Student: The target is a bacterial endonuclease: MSRRRKAPTGHVYLIHFQTRYRHAGHYLGFATDLEQRLDQHRAGRGARLLEVVGGAGIGWKVVRVWAGDRAFERTLKRRKKAPKRLCPICRGDTAYDDVDERGLRPPGMDGCGA

The starting minibinder is: QEKVSINITDFLKKNYGISEKSKLYRKILKSIEKELGPGYGDYFVRDGGKVYVITPSSKYLSPKQARDNMYDDLKLIVDENQ

Backbone model:
């Protein structure tokens, strides 16, 4: 079905929960329109796990984004401990409070480089 | 979409002293290809005896972010396979 060197169809993203909800500390998702998908999650829609996490008063942040397709998301979901291996917070590279969500709308920093 | 090219062969030699002629190089390269394999937006190119990974950028993942992202993933794979 997929061809080699096929252009990505969307983005895969990794969300870190501020505290664990039951056995879950992360959410891996895929979206063809990442901004729209994250807006759904922020409104408590689009994923049952994130709805429940939000209902429990647990904050969350997007910590990684990749350009990719749905097959990649499935591959990551099947690997044991992949979210912890990929998460900069769980690796100790940064603290939750210090994460500047690299997402669709960083506050006041649209393409700032100068 | 703009694509970013990273020379894995040179990355391994420069950052880890891992020669392309060594058994360790072949082991780690296989692990990299396995971990970053099918369904990933990345793909691998062999040219001039070197191995490159090509990784896409997008409006939500700048070329710099895509490069940094790939280096992080490569570092994790190398560290886990030494």
């Amino acid at each position: 079905m997929s061809r080699r060197r096929k252009a990505p169809t969307g983005h895969v993203y990794l969300i870190h929960f501020q505290t664990r909800y039951r056995h879950a500390g992360h959410y891996l998702g895929f979206a063809t329109d990442l901004e729209q998908r994250l807006d759904q999650h922020r409104a408590g829609r689009g994923a049952r796990l994130l709805e429940v996490v939000g209902g429990a008063g647990i904050g969350w942040k997007v910590v990684r984004v990749w350009a990719g397709d749905r097959a990649f998301e499935r591959t990551l979901k099947r690997r044991k401990k992949a979210p912890k291996r990929l998460c900069p917070i769980c690796r100790g590279d940064t603290a939750y409070d210090d994460v500047d969500e690299r997402g669709l709308r960083p506050p006041g920093m649209d393409g700032c480089g100068a | 979409q703009e694509k970013v090219s990273i020379n894995i062969t040179d990355f391994l030699k420069k950052n880890y002293g891992i020669s392309e002629k060594s058994k360790l190089y072949r082991k780690i390269l296989k692990s990299i290809e396995k971990e970053l394999g099918p369904g990933y937006g990345d793909y691998f190119v062999r040219d001039g005896g070197k191995v490159y990974v090509i990784t896409p950028s997008s409006k939500y993942l700048s070329p710099k972010q895509a490069r940094d992202n790939m280096y992080d993933d490569l570092k994790l794979i190398v560290d886990e396979n030494q």

Tutor: All structures and binding changes here come from a computational model, not from measurement.

Student: Is L61V an upgrade over the starting binder?

Tutor: Yes, it's a predicted upgrade. In a binder loop, L61 rests against target W66, whereas valine reaches both V65 and W66. The shorter, branched side chain may fit this surface more snugly. The salt bridge to target R64 also passes from binder D73 to D72. This mutant becomes the baseline.

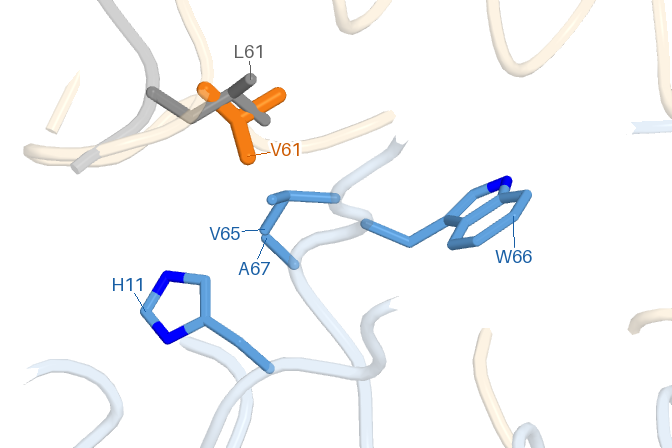
L61V, with the old side chain in gray, the new in orange, and target H11, V65, W66 and A67 in blue. These views use one predicted model apiece and draw its polar contacts as dashes; a bond that most other predictions lack is treated as absent in the text.

Student: How should G39V rank against that baseline?

Tutor: Below it in predicted binding. G39, in the binder's second helix, only grazes target D69 and F72. Valine packs against F72, so the contacts don't explain the drop; perhaps the backbone needs glycine's flexibility. G39 stays.

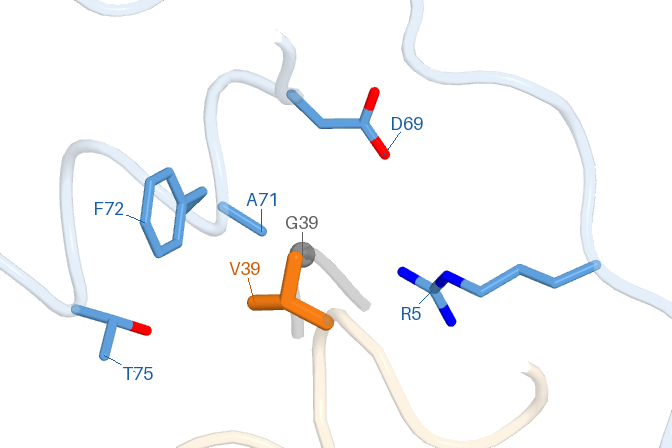
G39V beside target D69, F72 and T75.

Student: Would the N69Y mutant lose grip on the target?

Tutor: Yes, its modelled grip loosens sharply. N69, in the binder's third helix, hydrogen-bonds to target R64 and the V65 backbone while leaning on W66. With tyrosine, the binder cannot be placed reliably. The ring may be too bulky for this polar site, and N69 stays.

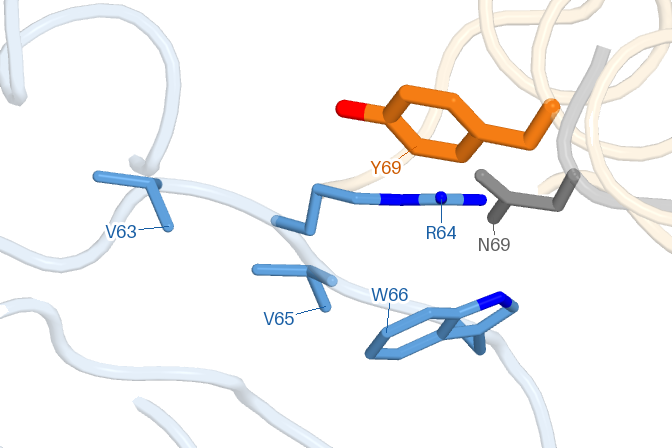
N69Y with target R64, V65 and W66.

Student: My colleague thinks G41L binds more poorly than the baseline. Is that true?

Tutor: No, it's predicted to bind far more strongly. Neither residue at this second-helix position keeps steady contact with the target. Nearby, however, binder L36 gains packing against target F72, and binder P38 and G39 form backbone hydrogen bonds with target F72 and D69, respectively. Binder D72 loses its bridge to target R64. Leucine may act indirectly, by settling the helix into a more useful shape. G41L joins the baseline.

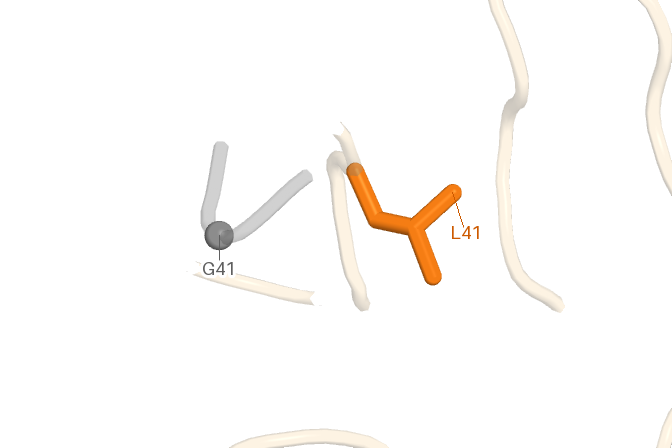
G41L, with no target residue near enough to draw.

Student: What happens to affinity with L76N?

Tutor: Predicted affinity falls steeply. L76, on the binder's third helix, lies against target R79 and R85, and the mutant has no dependable binding arrangement. Arginine has a hydrocarbon stem, which probably suits leucine better than polar asparagine. L76 is retained.

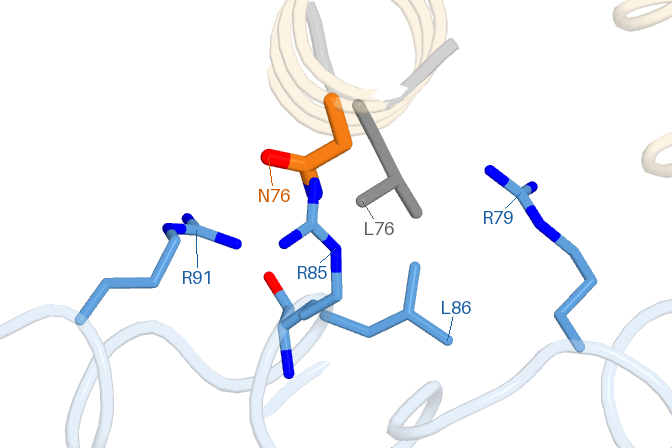
L76N overlaid on the baseline pose, with target R79, R85, L86 and R91.

Student: Is D73L/D79E an upgrade?

Tutor: Yes, the model rates it an upgrade. Both substitutions are in the binder's third helix. D73 has a salt bridge to target R64 and a hydrogen bond to W66; leucine instead nestles among target F72, T75, L76 and R79. Binder position 79 bridges to target R85 with either acid.

The pose shifts too. Binder E35 gains a backbone hydrogen bond with target T75 and a bridge to R78, and binder Y60 hydrogen-bonds to the target's own E35. The backbone bonds from binder P38 and G39 disappear, as does binder Y40's packing on target W66. Covering a largely nonpolar patch plausibly helps, but neither substitution is tested alone. Both carry forward.

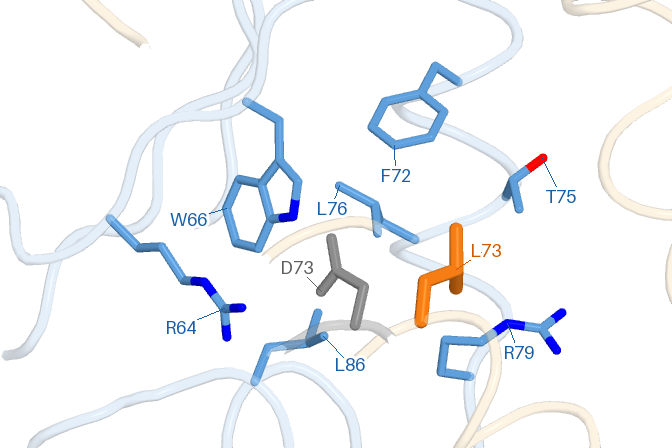
D73L among target R64, W66, F72, T75, L76 and R79.

Student: Where does N69K rank against the baseline?

Tutor: Far below it in computed binding, so it's dropped. Asparagine bonds to target R64 and V65, while the lysine mutant yields no trustworthy pose. A long, positive side chain beside R64 would probably be repelled.

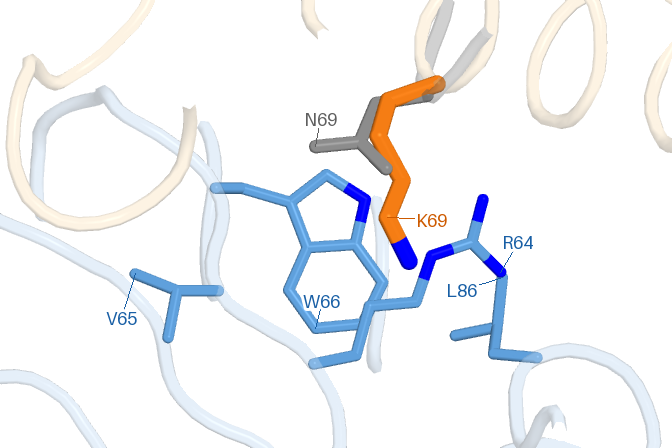
N69K overlaid on the baseline pose, with target R64, V65 and W66.

Student: Would P56F loosen the binder's grip?

Tutor: Yes, a looser grip is expected. P56, in the binder's third strand, fits against target P8 and A67, but phenylalanine merely brushes A67. The binder shifts, gaining some contacts through its E35 and N69 while losing those from E35 to target T75 and R78, and from binder S58 to target H11. Compact proline seems the better fit and stays.

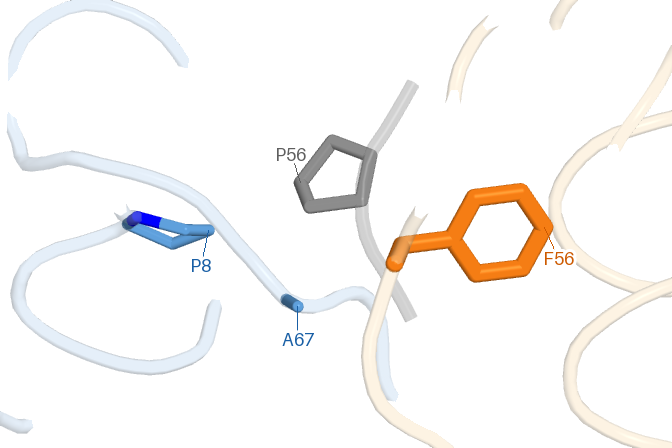
P56F near target P8 and A67.

Student: My colleague expects Y60R to bind more poorly. Do you agree?

Tutor: Yes, the prediction sides with your colleague. Y60, in the binder loop, lies against target H11, L34, E35 and L104, and hydrogen-bonds to that E35. Arginine touches only target T9, in a different pose. This site appears to favor a flat ring with a polar tip, so Y60 remains.

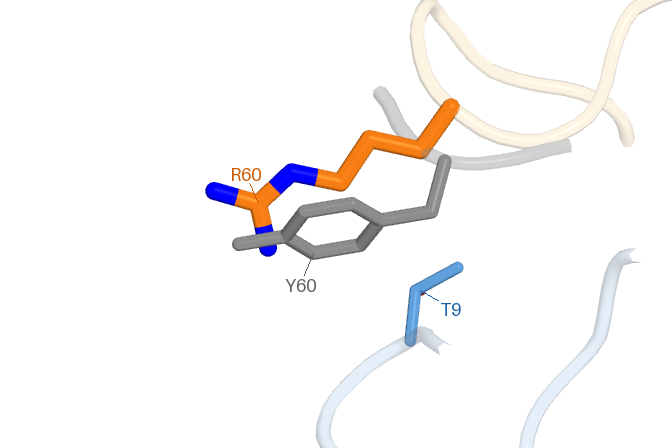
Y60R with target T9, the old binder overlaid on the new pose.

Student: What does N69D do to affinity?

Tutor: Modelled affinity holds steady. Aspartate forms a salt bridge with target R64 and still leans on W66, though the bond to the V65 backbone goes, along with binder E35's packing on target R79. Its similar size and complementary charge may offset those losses. The baseline keeps N69.

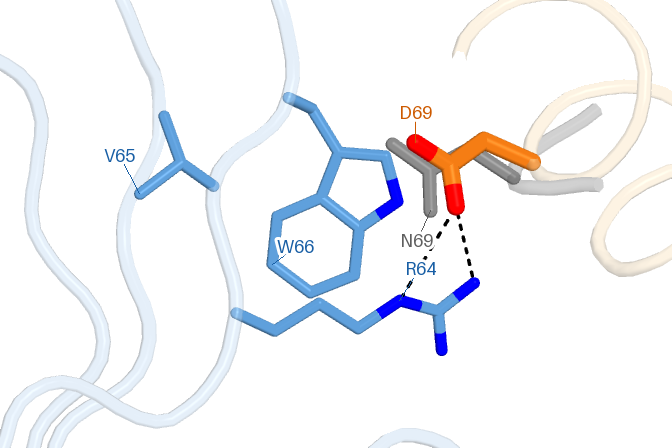
N69D beside target R64, V65 and W66.

Student: Is N69L an upgrade?

Tutor: No, it's a large predicted downgrade and isn't kept. Leucine packs against target R64 and W66 but makes neither of asparagine's hydrogen bonds. Elsewhere, some packing rearranges and binder E80 lets go of target K80. Since aspartate is tolerated without the V65 bond, a compact polar partner for R64 seems to be what matters.

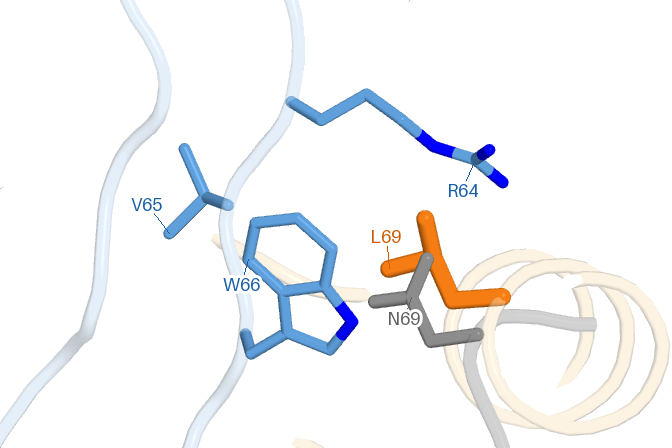
N69L with target R64, V65 and W66.

Student: How should K3H be ranked?

Tutor: Level with the baseline in predicted binding. K3, in the binder's first strand, has no lasting target contact, and histidine only skims target R5, suggesting a peripheral position. Binder E80 again loses target K80, here without evident cost. K3 stays.

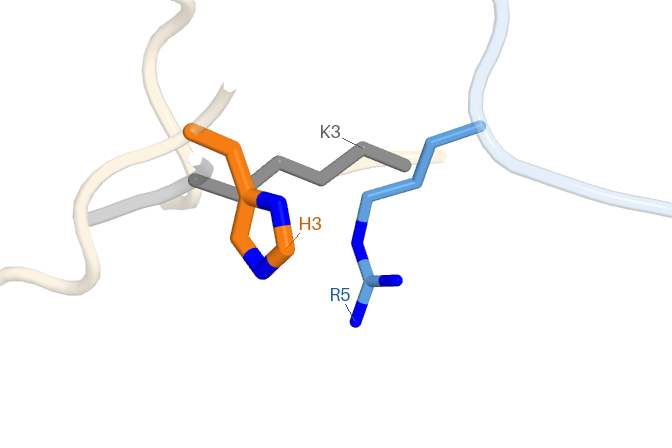
K3H near target R5.

Student: Would D42R/I77V lose grip?

Tutor: No, its computed grip is about the same. In the binder's second helix, D42 rests on target R5, while arginine hydrogen-bonds to the target's A67 backbone and lies against F72. In the third helix, I77 touches target R79, but the shorter valine holds no steady contact. Binder E80 also releases target K80. Gains and losses may cancel, and neither substitution is kept.

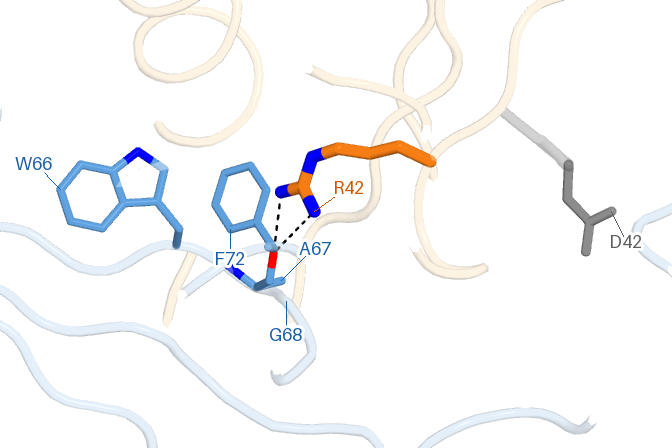
D42R with target W66, A67, G68 and F72.

Student: Is my colleague right that Y43N/D72E binds more poorly?

Tutor: No, predicted binding is comparable. Y43, in the binder's second helix, hydrogen-bonds to the backbone of target K6, a contact asparagine lacks. Position 72, in the third helix, bridges to target R64 and R91 with either acid. The K6 bond looks dispensable, and the baseline stands.

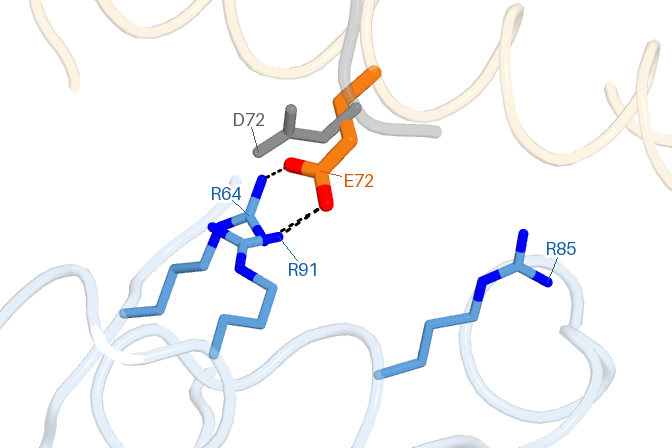
D72E with target R64, R85 and R91.

Student: What happens to affinity with L36Q/V61Y?

Tutor: Predicted affinity falls. L36, in the binder's second helix, lightly touches target F72 and T75, whereas glutamine grazes R3. Tyrosine at loop position 61 keeps valine's contacts with target V65, W66 and A67 and adds a hydrogen bond to the A67 backbone. Yet the pose shifts, and despite new contacts from binder P38 and D68, binder E35 loses target T75, R78 and R79. Either substitution could be responsible, and both are dropped.

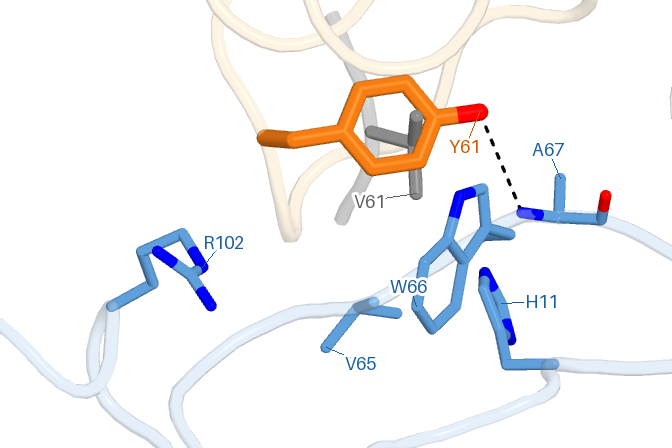
V61Y beside target V65, W66 and A67.

Student: Is D72E alone an upgrade?

Tutor: No, it's a sideways move in the model. Glutamate preserves both salt bridges to target R64 and R91, suggesting that either length of acid can reach these flexible partners. D72 stays.

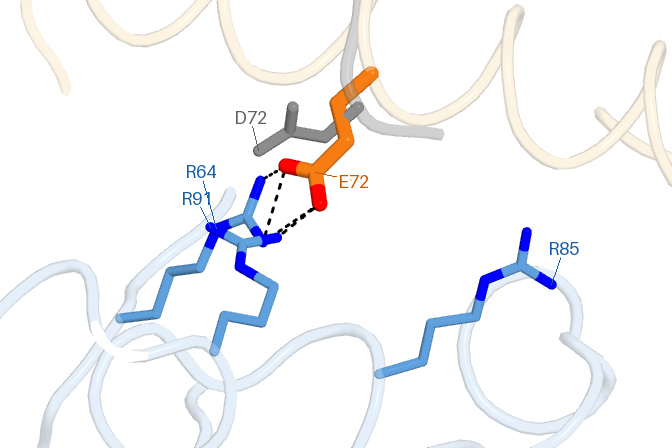
D72E among target R64, R85 and R91.

Student: Which design comes out best?

Tutor: The one carrying G41L/L61V/D73L/D79E. It's predicted to bind far better than the start, with a confidently modelled interface.

Its sequence is: QEKVSINITDFLKKNYGISEKSKLYRKILKSIEKELGPGYLDYFVRDGGKVYVITPSSKYVSPKQARDNMYDLLKLIVEENQ

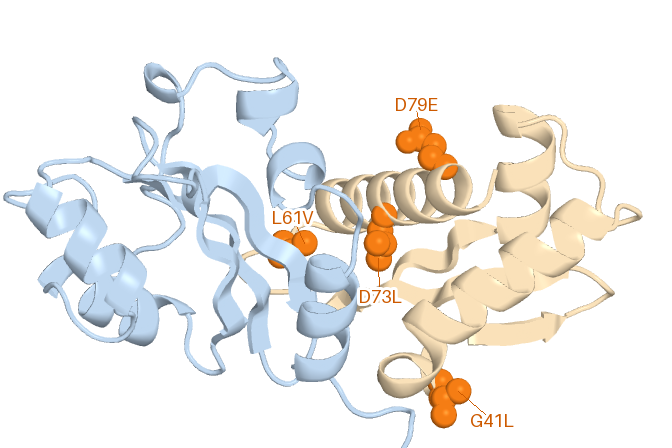
The final complex, with the target pale blue, the binder pale orange and the substituted side chains as orange spheres.

Student: So what does this target want from a binder?

Tutor: The predictions favor nonpolar packing flanked by acids. On the binder's third helix, that means leucine at 73 against target F72, T75 and L76, leucine at 76 against target R79, and a compact polar residue at 69, asparagine or aspartate, facing target R64. Acids at binder 35, 72, 79 and 80 pair with the target's arginines.

They also favor proline at binder 56, tyrosine at 60 and valine at 61, plus glycine at 39 and leucine at 41, which seems to help without steady contact. They argue most strongly against bulky, greasy or positive residues at 69 and asparagine at 76, and also against valine at 39, phenylalanine at 56 and arginine at 60.